# Nanobody designs against 4a-hydroxytetrahydrobiopterin dehydratase

Target, the dehydratase from Alicyclobacillus: MDTPVIEEVLQEWLQEHRDWSRQDKRIRKRFRFKTFPESIQFVNQVAEIAEEHNHHPFIQIDFRVVTLELTSWHARGITVLDLQLADKYDALVED

Starting nanobody, numbered sequentially along the chain: QVQLQESGGGLVQAGGSLRLSCAASGSITSNNTVTWYRQAPGKQREWVATMLRGGITVYASSVEGRFTLSRDNAKNTVYLQMNSLKPEDTAVYYCNLFEKGKDYWGQGTQVTVSS

Backbone model:
Amino acid sequence: MDTPVIEEVLQEWLQEHRDWSRQDKRIRKRFRFKTFPESIQFVNQVAEIAEEHNHHPFIQIDFRVVTLELTSWHARGITVLDLQLADKYDALVED
Amino acid sequence: QVQLQESGGGLVQAGGSLRLSCAASGSITSNNTVTWYRQAPGKQREWVATMLRGGITVYASSVEGRFTLSRDNAKNTVYLQMNSLKPEDTAVYYCNLFEKGKDYWGQGTQVTVSS
Repeated sequence: MDTPVIEEVLQEWLQEHRDWSRQDKRIRKRFRFKTFPESIQFVNQVAEIAEEHNHHPFIQIDFRVVTLELTSWHARGITVLDLQLADKYDALVED
Repeated sequence: QVQLQESGGGLVQAGGSLRLSCAASGSITSNNTVTWYRQAPGKQREWVATMLRGGITVYASSVEGRFTLSRDNAKNTVYLQMNSLKPEDTAVYYCNLFEKGKDYWGQGTQVTVSS
């Protein structure tokens, strides 16, 4: 999980995950909630997952909007771990 | 409420092949991320391969070109086809599935590759 994914894999993943965007070596998504407590609950769930994998996203909270950005700075790019975690974060809101 | 069952392990000679299965039961969605890990005695658990949402597969460099993931959605089962097996592939293989904020693990299946 320490090597950036090849470009073809990343582009295929982004086509399947159109709410995620790529900015250089980072992937980013904004999550919108109906209430501020719901946005905080989401952040706490993200934190639990990040701690389990010892891999933490950038988290920005603007009231009811949470922005996540993921990268693997040691690998200098987007790794399978970043994509795996992005899938898990999506799963938190896709009931 | 999700239960995972790995199967397909066993003893095989170097150069041989095995197909592992990870079957899920209970209340699951069809769009899960599924990951295989392995652990040899006295070693740390090692990532092997991941099927990302959308069916995209990624492999560890040590198995790339030899191992292949596939999925049968009707059976809620993910397969790991392992070809050109080496003694270094000997381990207990675990599948992991993430569903509704929780990681689920199977009990593991032993793969032993003899020379």

All structures and changes in binding described here were predicted, not measured.

## Design 1: N31R

Binder Asn31, in CDR1, had no stable contact with the target. With N31R, the binder was expected to bind about as tightly as the starting design. The longer, positively charged arginine found no lasting partner either, and the change was not kept.

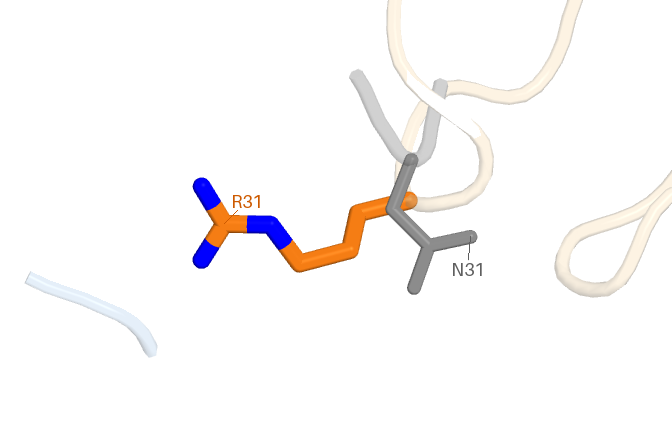
N31R, with no target residue close enough to draw; close-ups show the old side chain gray, the new one orange and target residues blue. The close-ups each come from a single predicted structure, whose polar contacts are dashed; the text follows the consensus of the predictions, so the two can differ.

## Design 2: I56L and D103V

Binder Ile56, in CDR2, lay against Glu12 and Trp13 on a target helix. Binder Asp103, in CDR3, formed a salt bridge with target Lys88 but also sat near the like-charged Glu52. Checked in silico, I56L with D103V looked like a large downgrade. The binder could not be placed reliably. Either the altered branching at 56 or the lost charge at 103 could have been responsible, and both changes were dropped.

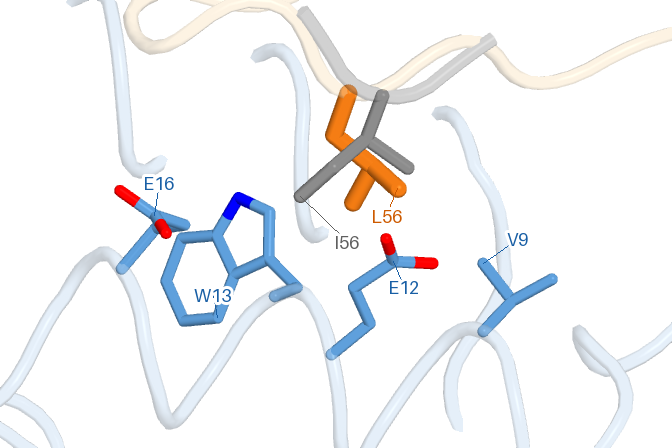
I56L beside target Val9, Glu12, Trp13 and Glu16.

## Design 3: T50A and L52A

In CDR2, binder Thr50 grazed target Met1, Val80 and Gln84, while binder Leu52 nestled against target Trp13, Leu83 and Gln84. Predicted binding of the T50A/L52A variant was far weaker than that of the starting design. No convincing complex emerged. Trimming both side chains to methyl groups probably left a largely hydrophobic patch uncovered, though their separate effects were unknown.

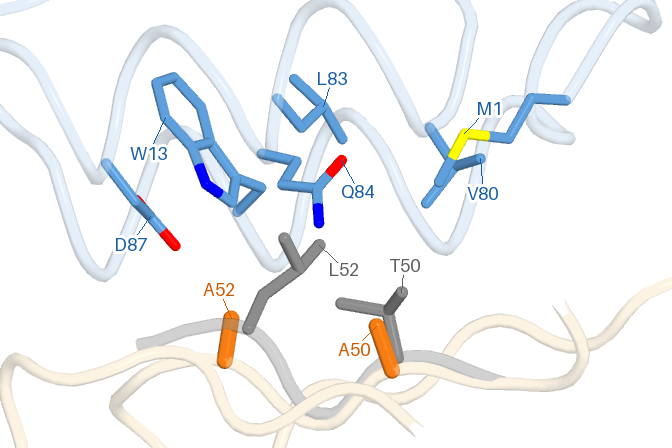
T50A and L52A laid onto the earlier pose, near target Trp13, Val80, Leu83 and Gln84.

## Design 4: E99D

Binder Glu99, in CDR3, made no persistent contact with the target. The binder bearing E99D was predicted to stick less well than the starting design. The shorter aspartate made no lasting contact either, and elsewhere binder Arg53 gained a salt bridge to target Asp90. The contacts did not explain the loss.

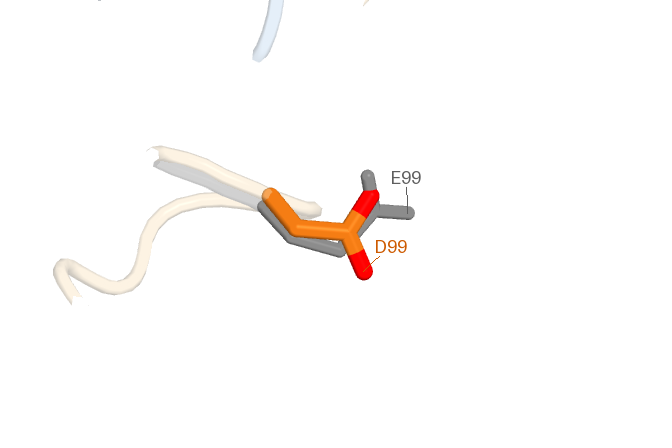
E99D, with no target residue close enough to draw.

## Design 5: F98Y

Binder Phe98, in CDR3, rested against target Ile49, Lys88 and Ala91. With F98Y, the binder was expected to bind less tightly. Tyrosine kept the packing with Lys88 and Ala91 and hydrogen-bonded to the Lys88 backbone, but lost Ile49. Binder Thr50 also settled against target Val80. The added hydroxyl may have drawn the ring away from a nonpolar contact worth more than the new bond.

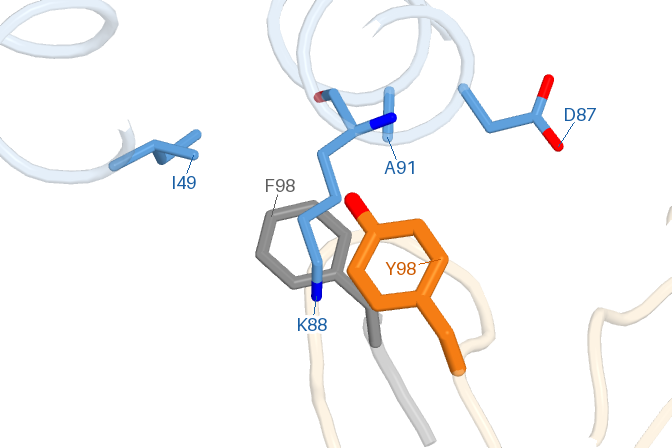
F98Y among target Ile49, Asp87, Lys88 and Ala91.

## Design 6: L52I

This change moved the branch point of binder Leu52, which met target Trp13, Leu83 and Gln84. In silico, L52I looked like a downgrade. Isoleucine only brushed target Val9, Trp13, Val80 and Leu83. Binder Thr50 gained contacts with target Val80 and Gln84, and binder Arg53 hydrogen-bonded to target His17, but binder Thr33 and Arg53 both lost hydrogen bonds to target Asp87. Branching closer to the backbone seemed to fit poorly and shift neighboring residues, even though the side chain was just as hydrophobic.

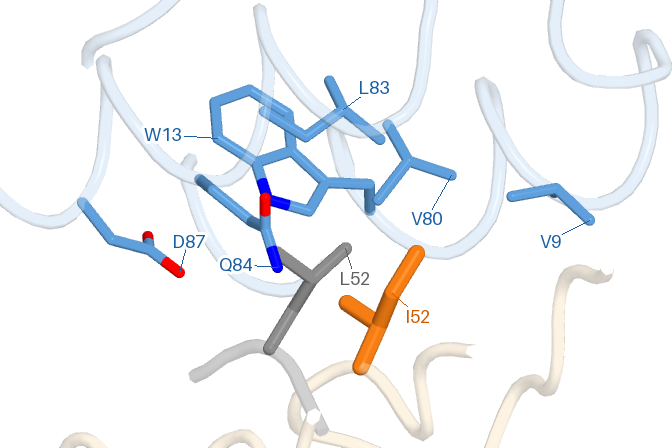
L52I near target Val9, Trp13, Val80, Leu83, Gln84 and Asp87.

## Design 7: L52R

Here a long, charged side chain replaced binder Leu52 beside target Trp13 and Leu83. Computed binding of the L52R variant was far weaker than that of the starting design. Its placement on the target was uncertain. Burying a charge against these nonpolar residues was probably costly. Together with the isoleucine result, this suggested that the site needed both leucine's shape and its hydrophobicity.

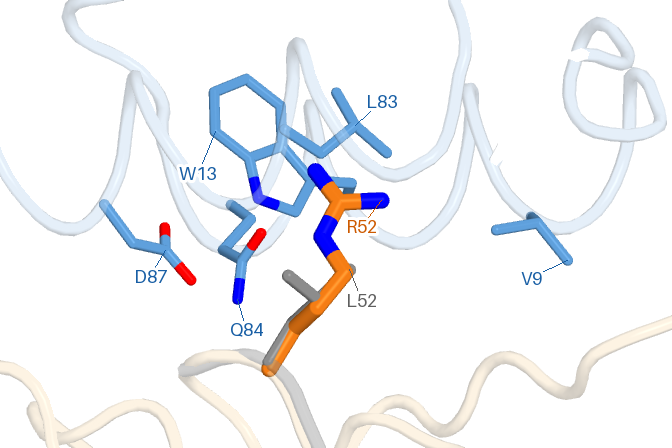
L52R laid onto the earlier pose, near target Trp13, Leu83, Gln84 and Asp87.

## Design 8: T35V

Binder Thr35, in CDR1, hydrogen-bonded to target Gln84. The binder bearing T35V was predicted to stick better than the starting design. Valine, similar in shape but lacking the hydroxyl, made only light contact with Gln84. Binder Thr50 now hydrogen-bonded to that glutamine and leaned against target Val80. Gln84 thus kept a polar partner, perhaps a better placed one, although Thr50 had made the same contacts in the less favorable L52I design. T35V was carried forward.

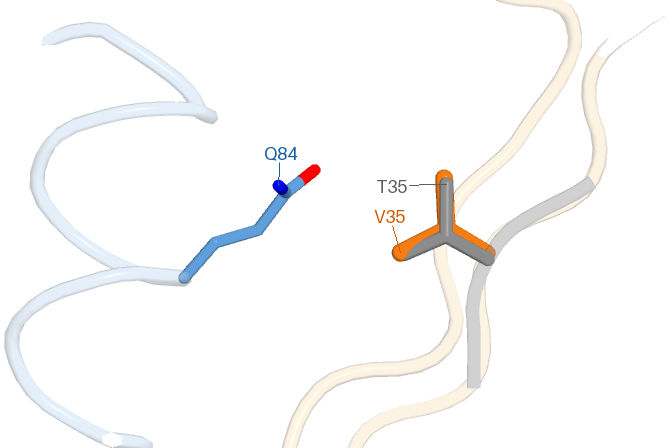
T35V beside target Gln84.

## Design 9: T33L

Binder Thr33, also in CDR1, hydrogen-bonded to target Asp87. With T33L, the binder was expected to bind more tightly than the best design so far. Leucine gave up that bond and spread across Gln84, Asp87 and Lys88 on the target helix. Even polar side chains offer carbon surface, and covering it probably outweighed the hydrogen bond. T33L was kept alongside T35V.

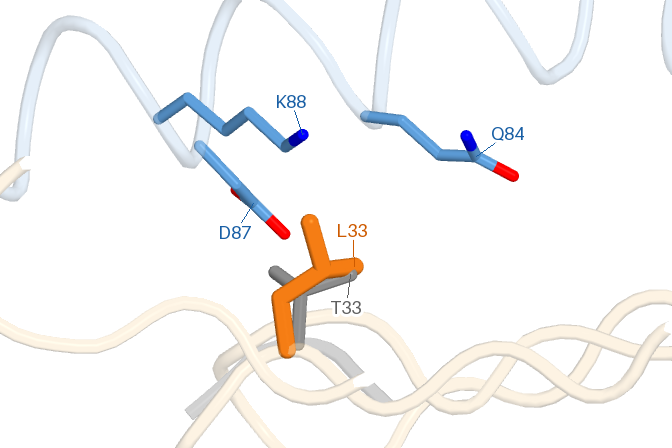
T33L against target Gln84, Asp87 and Lys88.

## Design 10: D103V

This time binder Asp103 was changed alone, removing both its salt bridge to target Lys88 and its possible repulsion from target Glu52. Checked in silico, D103V looked like a large downgrade. No dependable binding arrangement was found. The salt bridge apparently mattered more than the repulsion. D103V could therefore have accounted for the outcome of design 2, leaving the effect of I56L unresolved.

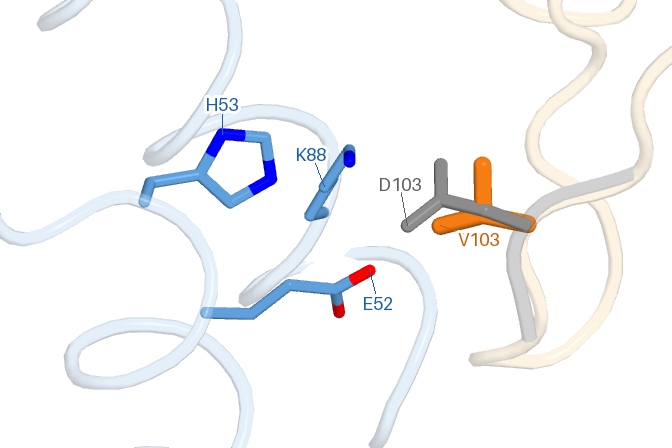
D103V laid onto the earlier pose, near target Glu52, His53 and Lys88.

## Design 11: R53H and V58K

In CDR2, binder Arg53 lay against target Asp87, bonded to it through a backbone hydrogen bond, and formed a salt bridge with target Glu94. Binder Val58 touched target Val80. Predicted binding of the R53H/V58K variant was far weaker than that of the best design so far. The complex was poorly defined. Lysine may have spoiled the valine-to-valine contact, or histidine may have fitted badly, but the pair could not be separated.

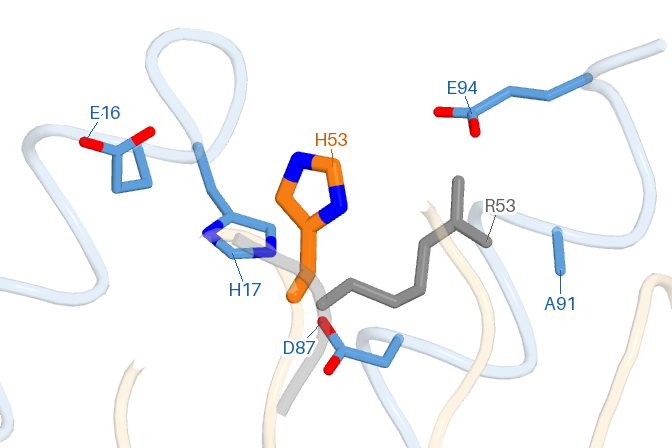
R53H laid onto the earlier pose, near target His17, Asp87, Ala91 and Glu94.

## Design 12: R53F

An uncharged aromatic ring replaced binder Arg53, the partner of target Asp87 and Glu94. The binder bearing R53F was predicted to stick about as well as the best design so far. Phenylalanine kept the backbone hydrogen bond and lay against target Asp87 and Ala91. Its packing seemed to offset the lost salt bridge, suggesting that a charge was optional here. Arginine was retained.

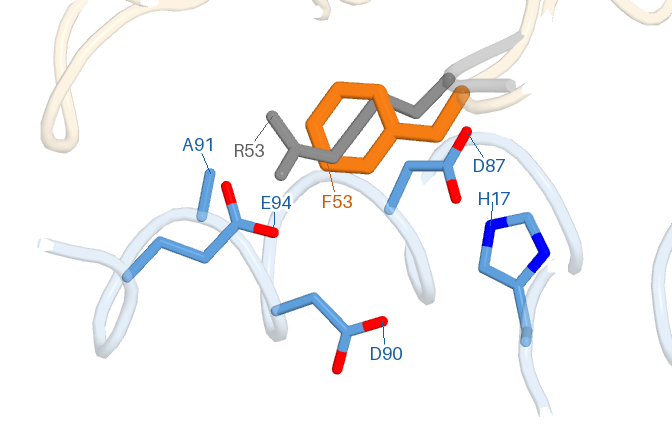
R53F near target Asp87, Ala91 and Glu94.

## Design 13: S30D and N31R

Neither Ser30 nor Asn31, in the binder's CDR1, had a lasting target contact. With S30D and N31R, the binder was expected to bind more tightly than the best design so far. Arg31 now formed a salt bridge with target Glu94, while Asp30 had no stable target partner. N31R alone had made little difference in design 1, so Asp30, or the changes since made at 33 and 35, may have helped orient the arginine. Neither new change could take sole credit, and both were carried forward.

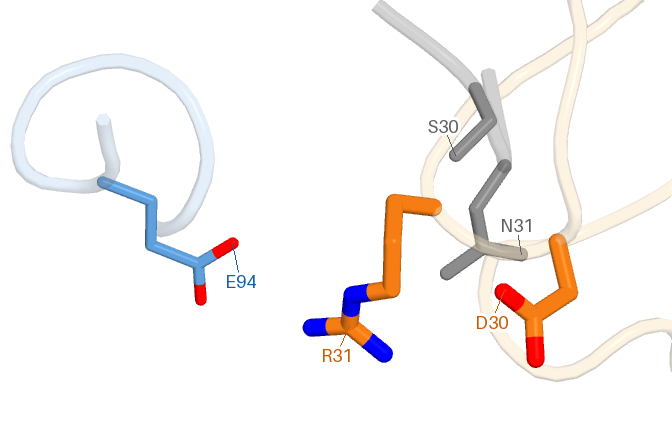
S30D and N31R with target Glu94.

## Design 14: R53P and F98N

Binder Arg53 now contacted target Asp87, Ala91 and Glu94, and binder Phe98 still met target Ile49, Lys88 and Ala91. In silico, R53P with F98N looked like a large downgrade. The binder had no well-defined position on the target. Proline restricts the backbone and lacks an amide hydrogen, which may have broken the bond to Asp87, while the small, polar asparagine could hardly replace a ring's packing. Either change might have been enough.

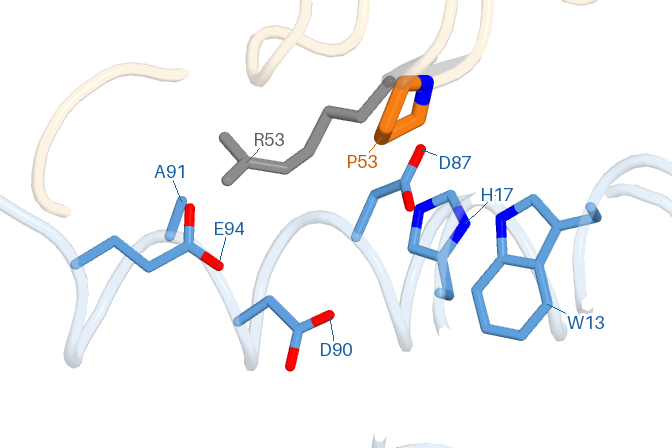
R53P laid onto the earlier pose, near target Asp87, Ala91 and Glu94.

## Design 15: G54F

Binder Gly54, in CDR2, only skimmed target Glu16. Computed binding of the G54F variant was on par with that of the best design so far. The ring reached target Glu16 and His17. That added contact may have been too peripheral to help, or offset by the loss of glycine's backbone freedom. Glycine stayed.

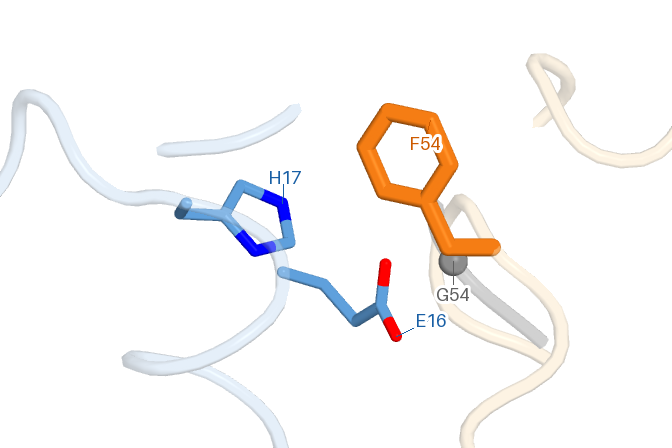
G54F beside target Glu16 and His17.

## Design 16: T50Y

Binder Thr50 sat against target Gln84 and hydrogen-bonded to it. The binder bearing T50Y was predicted to stick far less well than the best design so far. No trustworthy complex was obtained. Tyrosine also carries a hydroxyl, but on a much larger side chain that probably crowded the interface and overshot Gln84.

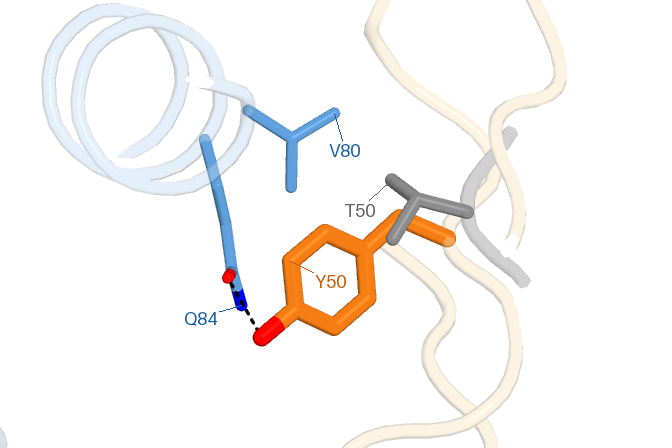
T50Y laid onto the earlier pose, near target Val80 and Gln84.

## Design 17: F98G

This change removed the ring of binder Phe98 from target Ile49, Lys88 and Ala91. With F98G, the binder was expected to bind far less tightly. Glycine made no sustained target contact, and may also have loosened CDR3. Taken with the tyrosine result, this pointed to a need for a large, fully nonpolar side chain.

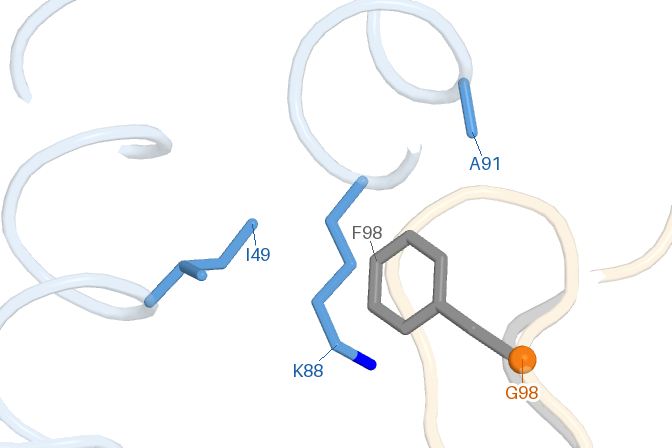
F98G near target Ile49, Lys88 and Ala91.

## The final design

Design 13 was the best overall, carrying S30D, N31R, T33L and T35V. Its interface was modelled with confidence, and its predicted binding was far stronger than that of the starting design.

Final sequence: QVQLQESGGGLVQAGGSLRLSCAASGSITDRNLVVWYRQAPGKQREWVATMLRGGITVYASSVEGRFTLSRDNAKNTVYLQMNSLKPEDTAVYYCNLFEKGKDYWGQGTQVTVSS

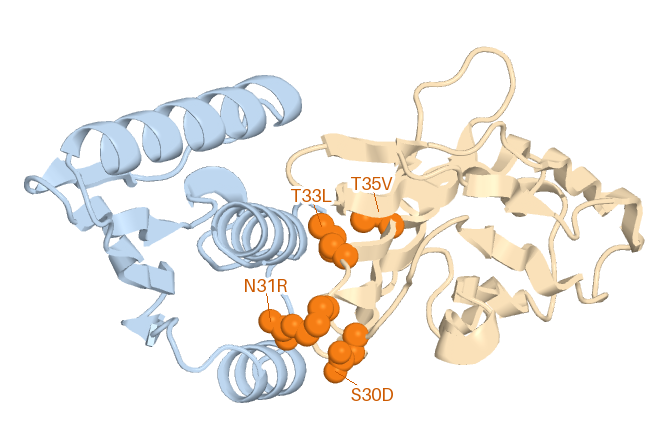
The final complex, with the target pale blue, the binder pale orange and the side chains that differ from the start as orange spheres.

## What this target wants from a binder

The predictions favored well-fitted nonpolar side chains against the target's helices. Binder Leu52 covered target Trp13 and Leu83, binder Phe98 covered target Ile49, Lys88 and Ala91, and binder Leu33 spanned target Gln84, Asp87 and Lys88. Valine was preferred to threonine at binder position 35, with the small Thr50 supplying the hydrogen bond to target Gln84. Binder Trp47, Ile56 and Val58 added packing, but none was changed alone.

Among polar contacts, the predictions favored an acidic residue at binder position 103, facing target Lys88, and Arg31, introduced with Asp30, facing target Glu94. Binder position 53 accepted arginine or phenylalanine, both of which kept the backbone bond to target Asp87.

On the binder, they disfavored charge or altered branching at 52, a bulky ring at 50, a hydroxyl or a missing side chain at 98, loss of the acid at 103, and shortening Glu99. Extra contacts alone, as with Tyr98's hydrogen bond or Phe54's packing, brought no predicted gain.